# Mutating a helical minibinder against a phage-related protein

The target is a phage-related protein from Pseudomonadota, and the sequence used here may be a single domain of it. The binding site combines an N-terminal loop and strand with neighboring helices.

Target sequence: MRKEKPIDWRGSSFRDIKDDSIFTPNARKEAGFQLNRIQAGLEPDDWKPFDVVGAGTKEIRINIGDGWFRVMYLAKFPEAVYVLHCFKKKTTATSKHDKDIAAVRYKAVIQERSK

Starting minibinder, 67 residues: EETRAERYYRKYLRFLEEADDPATAAQYLRNAAFYYLIEYDEYVASGAGPEELRRFRADFERLLSLQ

Co-folded model of the target and the binder:
Amino acid sequence: MRKEKPIDWRGSSFRDIKDDSIFTPNARKEAGFQLNRIQAGLEPDDWKPFDVVGAGTKEIRINIGDGWFRVMYLAKFPEAVYVLHCFKKKTTATSKHDKDIAAVRYKAVIQERSK
Amino acid sequence: EETRAERYYRKYLRFLEEADDPATAAQYLRNAAFYYLIEYDEYVASGAGPEELRRFRADFERLLSLQ
């Protein structure tokens, strides 16, 4: 059996997903379920590629009665699932602000991995 | 029977046994804290009262002290 990967929370992503003003408890519960699947090497139930942030970046899509929530992550490397950005959407399109945040964190991951 | 706290330890905290350095241990503790919050919220949603919630927290803290 392949070993499950831990989560590496980048920047403020851990603080953001714990903040009830950003992620409701129901959205956080769903994110946890999907992240647990990703840790085991599976894909989340609803996702889309987000390579504009960086190659291999994906976005977990959580659409529930509480709103539309997103978790951008990078799982292609063997050591961890990197959670780049957690946010609630205000429109149907992901904002430039959220893409820019994730892109900065993606670059930091790549830089740290290269030493 | 496995308690909620024991199941939580088994599922989320096992990575701590494998941590090689403090930064890795800190990331694993953040993983555990994230899933603890989810389990706590579910316990509240199931109708648990303040005494039951205190017991859940105490059990979790006890298991962490065994690290």
């Amino acid at each position: 059996m392949r070993k499950e990967k831990p989560i590496d929370w980048r920047g403020s992503s851990f603080r953001d997903i714990k903040d009830d003003s950003i992620f409701t408890p129901n959205a956080r519960k769903e994110a946890g379920f999907q992240l647990n699947r990703i840790q085991a090497g599976l894909e989340p139930d609803d996702w889309k590629p987000f390579d504009v942030v960086g190659a291999g970046t994906k976005e977990i899509r959580i659409n529930i009665g509480d709103g539309w929530f997103r978790v951008m992550y990078l799982a292609k490397f063997p050591e961890a699932v990197y959670v780049l950005h957690c946010f609630k959407k205000k429109t149907t399109a992901t904002s430039k602000h959220d893409k820019d945040i994730a892109a900065v964190r993606y670059k930091a991951v790549i830089q740290e991995r290269s030493k | 029977e496995e308690t909620r706290a024991e199941r939580y330890y088994r599922k989320y905290l096992r990575f701590l046994e494998e941590a090689d350095d403090p930064a890795t241990a800190a990331q694993y503790l953040r993983n555990a804290a994230f899933y603890y919050l989810i389990e706590y919220d579910e316990y509240v949603a199931s109708g648990a009262g303040p005494e039951e919630l205190r017991r859940f927290r105490a059990d979790f803290e006890r298991l962490l002290s065994l690290q």

All structures and outcomes described here are computational predictions, and none comes from an experiment.

The binder initially engages the site mostly through its second helix. Binder F34 lies among target W9, I17, R28, G32 and L35, while binder D41 and E42 form salt bridges with target R28 and K29, respectively. Each step mutates the best design so far and is compared with it. Residues belong to the binder unless marked as the target's.

## Step 1: N31Y and D41Y

The N31Y and D41Y variant scores below the starting design. N31 originally hydrogen-bonds to the backbone of target I7, and D41 pairs with target R28. The tyrosines add bulk and remove a negative charge, which may disrupt both interactions, but the variant has no reliable placement on the target.

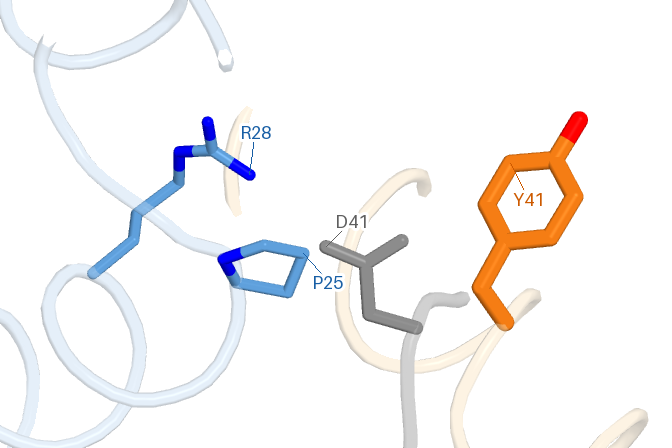
D41Y overlaid on the earlier pose near target P25 and R28, with the old side chain in gray, the new one in orange and target residues in blue. Only one of the repeated predictions is pictured each time, with dashes for its possible hydrogen bonds; the text follows the consensus of the predictions, so the two can differ.

## Step 2: Q27E and F34A

Combining Q27E with F34A is predicted to be damaging, and the binding mode becomes uncertain. Q27 hydrogen-bonds to target D8, which a glutamate could repel. Alanine removes the ring that sits against target W9 and I17, probably leaving a gap.

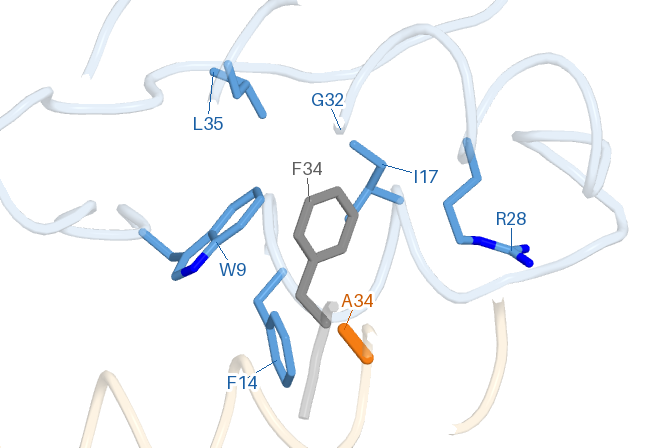
F34A superimposed on the earlier pose, with target W9, F14, I17, R28, G32 and L35.

## Step 3: I38H and E42W

With I38H and E42W, the design scores below the start. I38 rests against target R28 and K29, whose long side chains offer nonpolar surface as well as charge. Histidine may suit that surface less well, and tryptophan cannot replace the salt bridge from E42 to target K29. No dependable complex emerges to confirm either explanation.

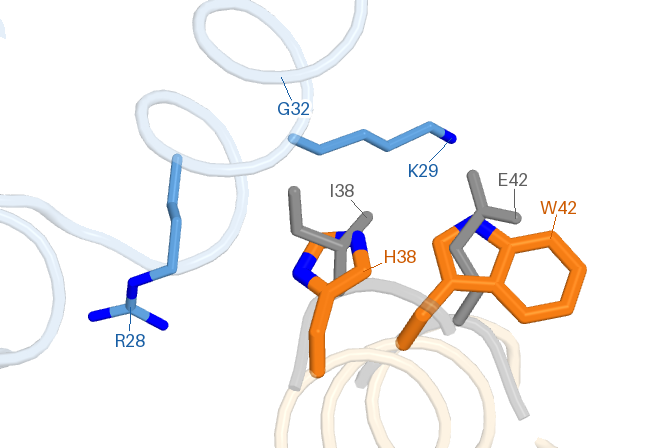
I38H and E42W overlaid on the earlier pose beside target R28, K29 and G32.

## Step 4: F34L and D41E

F34L paired with D41E also scores below the start. Both mutations are conservative, but leucine may cover the hollow by target W9 and I17 less fully than phenylalanine, and glutamate extends the charge that faces target R28. The variant's position is unresolved, and the two effects cannot be separated here.

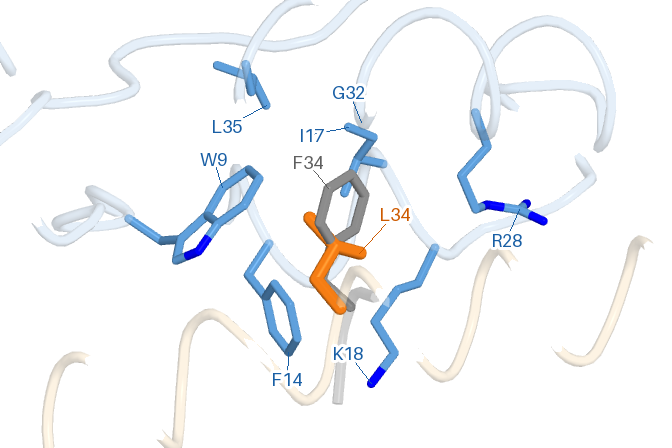
F34L among target residues including W9, F14, I17 and R28.

## Step 5: R30W and N31Y

Introducing R30W and N31Y is predicted to be damaging. R30 lies along target W9 and F14, and N31 sits close to the target strand at I7. Two large rings may crowd this region, although the binder is not placed firmly enough to show it.

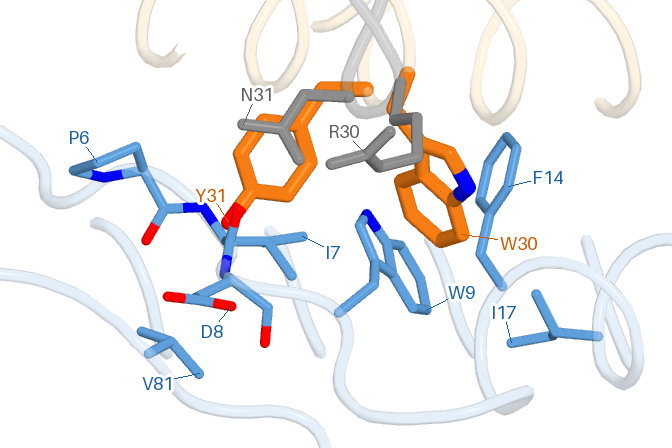
R30W and N31Y superimposed on the earlier pose near target P6, I7, W9 and F14.

## Step 6: F34M and Y35S

The design carrying F34M and Y35S scores below the start and lacks a well-defined pose. Methionine keeps position 34 hydrophobic but gives up the flat ring. Serine is probably too short to reproduce the contacts of Y35, which touches target G32 and hydrogen-bonds to target Q39 and the backbone of target N36.

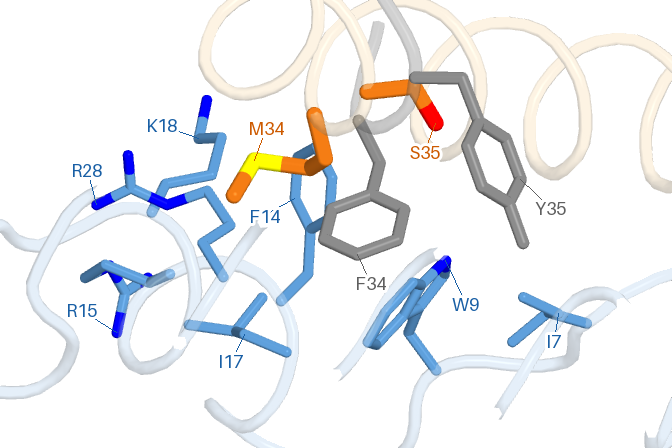
F34M and Y35S overlaid on the earlier pose, with target I7, W9, F14, I17 and R28.

## Step 7: R14K and I38Y

Together, R14K and I38Y are predicted to be damaging. R14, on the first helix, has no consistent contact with the target, whereas I38 lies against target R28 and K29. Crowding by the tyrosine is plausible, but the docking is uncertain and neither mutation is tested alone.

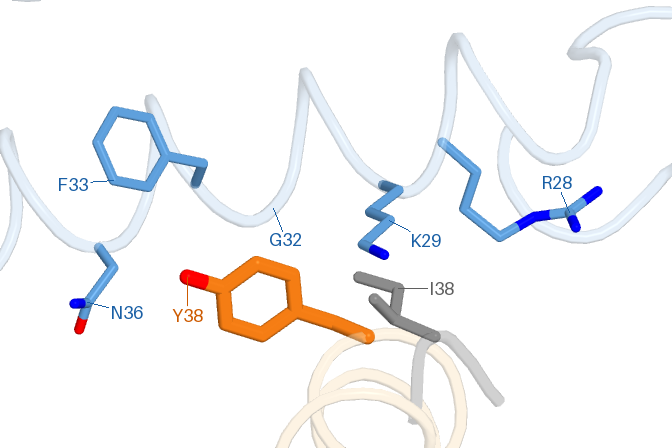
I38Y beside target R28, K29, G32, F33 and N36.

## Step 8: R30I and Y35E

The R30I and Y35E pair scores below the starting design, which remains the best design so far. Isoleucine shortens the side chain facing target W9 and F14, and glutamate replaces the ring over target G32 with a charge. Packing may suffer at both sites, though the model offers no trustworthy arrangement.

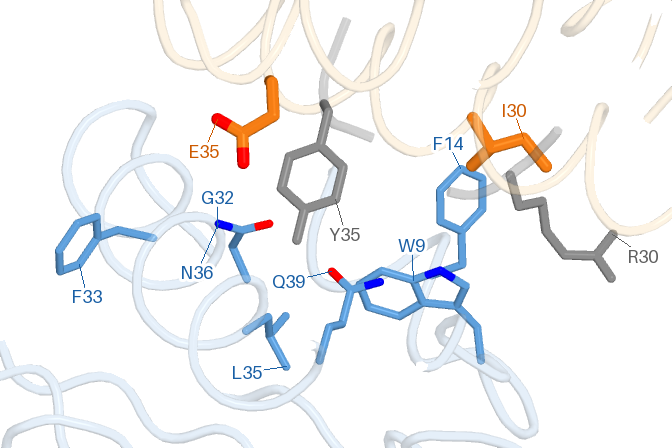
R30I and Y35E superimposed on the earlier pose near target W9, F14, G32, N36 and Q39.

## Step 9: D41E and S46A

With D41E and S46A, the design scores far above the start, and both mutations are carried forward. E41 keeps the salt bridge to target R28 and adds packing against target P25 and R28, despite approaching the like charge of target D20. Position 46 has no steady target contact before or after, though alanine may stabilize the helix.

On the first helix, R4, R7 and Y8 gain contacts with target N36, E4 and Q39, respectively. Meanwhile E18 loses its salt bridge to target K3, and F34 loses contact with target L35. Neither mutation can be credited alone, but the result suggests that F34L is the liability in step 4.

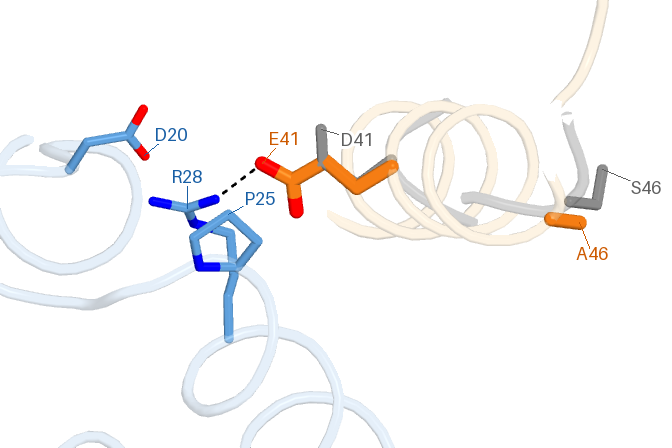
D41E and S46A, shown with target D20, P25 and R28.

## Step 10: N31L and I38V

N31L with I38V scores below the new best design so far. Leucine contacts target P6 and I7 but gives up the asparagine's hydrogen bonds to target I7 and Q39. The smaller valine only grazes target R28, K29 and G32, suggesting looser packing. F34 also loses contact with target F14.

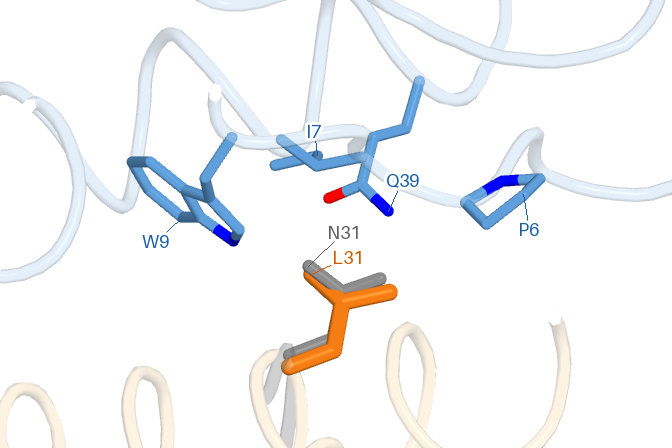
N31L near target P6, I7, W9 and Q39.

## Step 11: R7A and E41R

R7A and E41R are predicted to be severely damaging, leaving no convincing pose. They remove the partners in the salt bridges to target E4 and R28, respectively. Arginine at position 41 could in principle pair with target D20, but repulsion from target R28 may outweigh that.

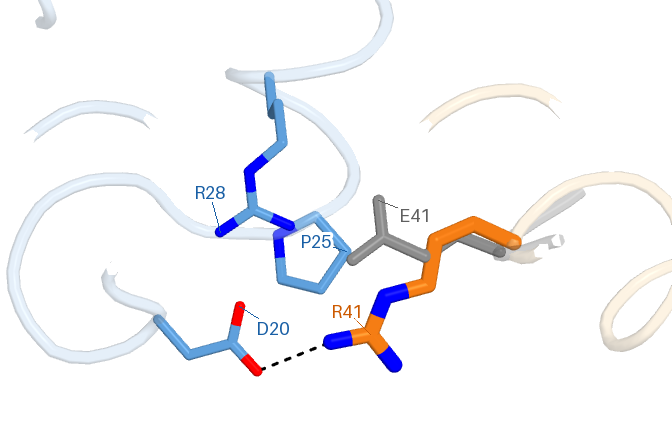
E41R beside target D20, P25 and R28.

## Step 12: E39A and V44R

E39A and V44R are predicted to be advantageous, and this variant becomes the best design so far. Neither position touches the target consistently, before or after, so direct contacts do not explain the gain. Elsewhere, R4 moves from target N36 to F33, and Y8 trades its hydrogen bond to target Q39 for packing against target F33 and N36. R7 loses its salt bridge to target E4.

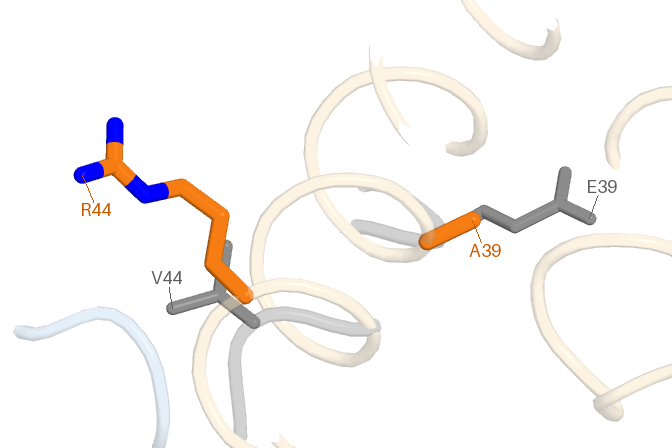
E39A and V44R, with no target residue near enough to be drawn.

## Step 13: Y8W and Y12E

The Y8W and Y12E variant scores far below the best design so far. W8 still rests against target F33 and N36 but lacks the tyrosine's hydrogen bond to the latter. E12 keeps a hydrogen bond to target Q39, while losing the one to target N36 and the packing against target E4 and Q39. These losses appear to outweigh contacts gained along the second helix.

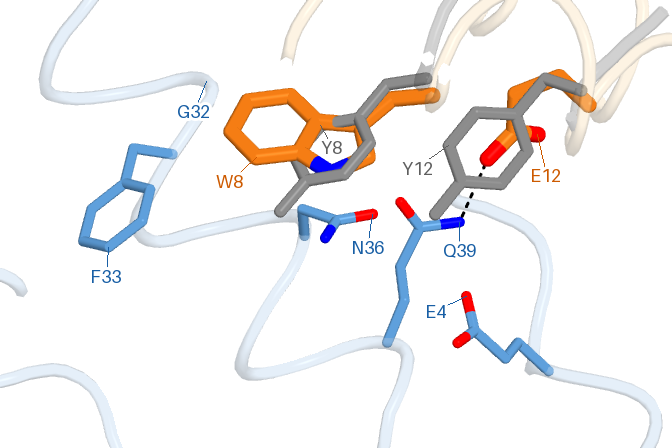
Y8W and Y12E with target E4, G32, F33, N36 and Q39.

## Step 14: Y28W and N31L

Y28W and N31L are predicted to be tolerated, scoring about level with the best design so far, and are not kept. Y28 contacts target K3, K5 and P6 and hydrogen-bonds to the backbone of target E4, whereas W28 lies against target R2 and P6. N31L exchanges a hydrogen bond to target Q39 for packing against target I7. The new nonpolar contacts may roughly offset the losses.

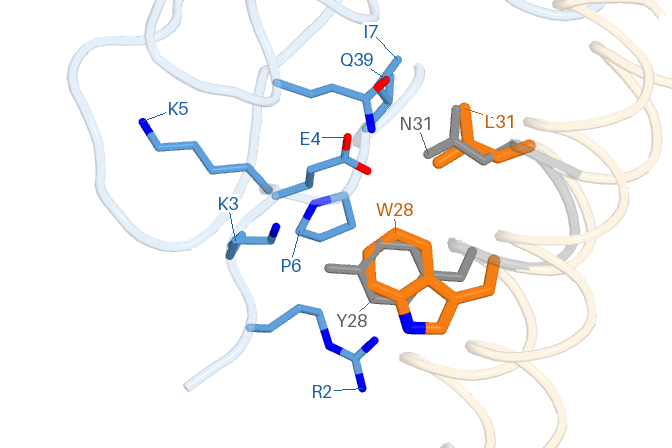
Y28W and N31L alongside target R2 through I7 and Q39.

## Step 15: R4K and I38Q

After R4K and I38Q, the design scores far below the best design so far and cannot be placed reliably. Lysine lacks the flat guanidinium group that may help R4 lie against target F33. Glutamine brings a polar amide to the spot where I38 packs against target R28 and K29. Either change could contribute.

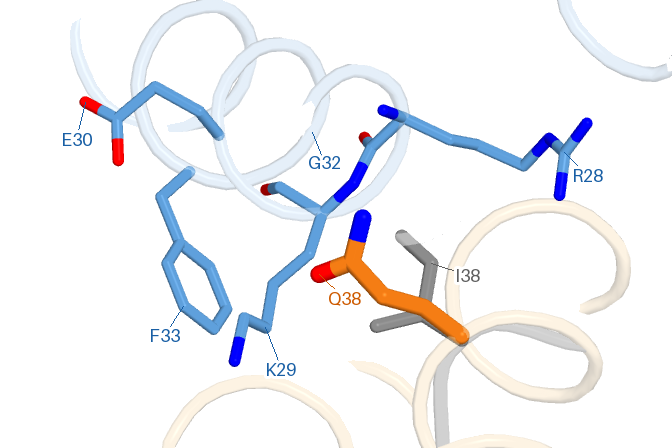
I38Q overlaid on the earlier pose near target R28, K29, G32 and F33.

## Step 16: Y8R and Y28M

The combination of Y8R and Y28M is predicted to be strongly damaging. R8 keeps the interactions with target N36 but loses target F33, and M28 retains only target P6 from the loop contacts of Y28. The binder shifts, with R4 leaving target F33 and K11 losing its hydrogen bond to target N36. The aromatic rings may help hold the binder in register.

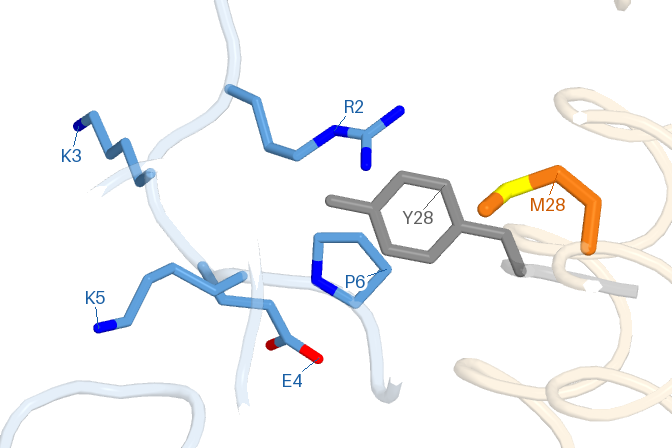
Y28M next to target R2, K3, E4, K5 and P6.

## Step 17: Y12L and R30V

Y12L plus R30V scores below the best design so far. V30 preserves the contact with target F14, but L12 only brushes target Q39 and cannot form the tyrosine's hydrogen bonds to target N36 and Q39. K11 also loses its hydrogen bond to target N36, so a weakened polar network is a plausible cause.

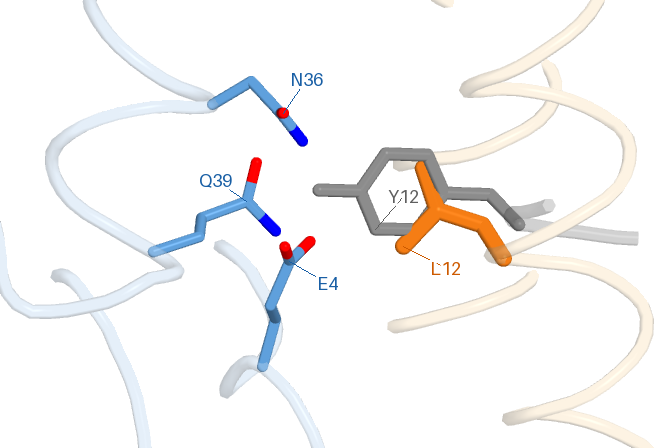
Y12L with target E4, N36 and Q39.

## Step 18: Y35W and L37E

Y35W and L37E are predicted to be highly damaging. W35 covers target G32 and F33 but loses the hydrogen bond to the backbone of target G32. E37 forms a salt bridge with target K18 in place of leucine's packing against target K18 and R28, and I38 also loses contact with target R28. The new charge pair apparently does not compensate.

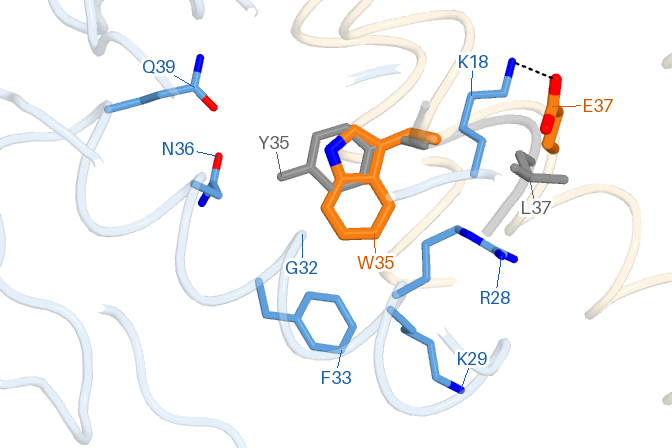
Y35W and L37E near target K18, R28, G32 and F33.

## The best design

The best design overall comes from step 12. It carries E39A, D41E, V44R and S46A, scores far above the start and has a confidently predicted interface.

Final sequence: EETRAERYYRKYLRFLEEADDPATAAQYLRNAAFYYLIAYEEYRAAGAGPEELRRFRADFERLLSLQ

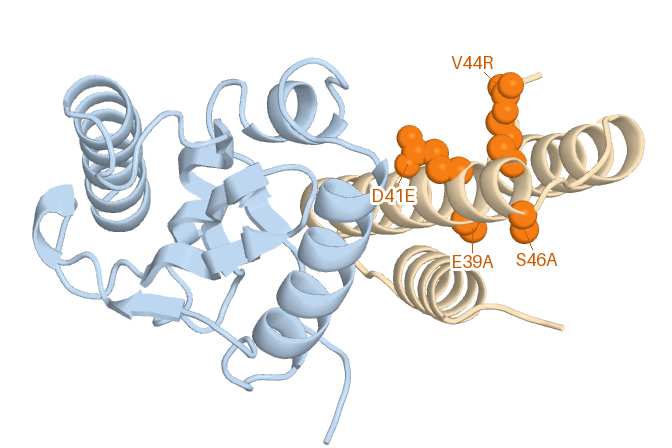
The final complex, with the target in pale blue, the binder in pale orange and side chains that differ from the start as orange spheres.

## What this target wants from a binder

Because every step pairs two mutations, preferences at single positions are inferences. The predictions favor a hydrophobic center on the second helix: F34 against target W9, F14 and I17, Y35 over target G32, and L37 and I38 along the nonpolar stems of target K18, R28 and K29. Next to it they favor acidic side chains, with E41 and E42 meeting the charges of target R28 and K29.

Around this center, the favored design uses tyrosines that both pack and hydrogen-bond: Y8 at target F33 and N36, Y12 at target N36 and Q39, and Y28 on the N-terminal loop. Positions 28 and 31 allow some freedom, since tryptophan and leucine are tolerated together. Positions outside the interface, such as 39 and 44, can also matter.

The predictions argue against replacing the rings at positions 12 and 34, reversing the charge at 41, or making 37 and 38 polar. Size appears to count too, as every variant that replaces Y35 or I38, whether with a larger or a smaller side chain, scores below its parent.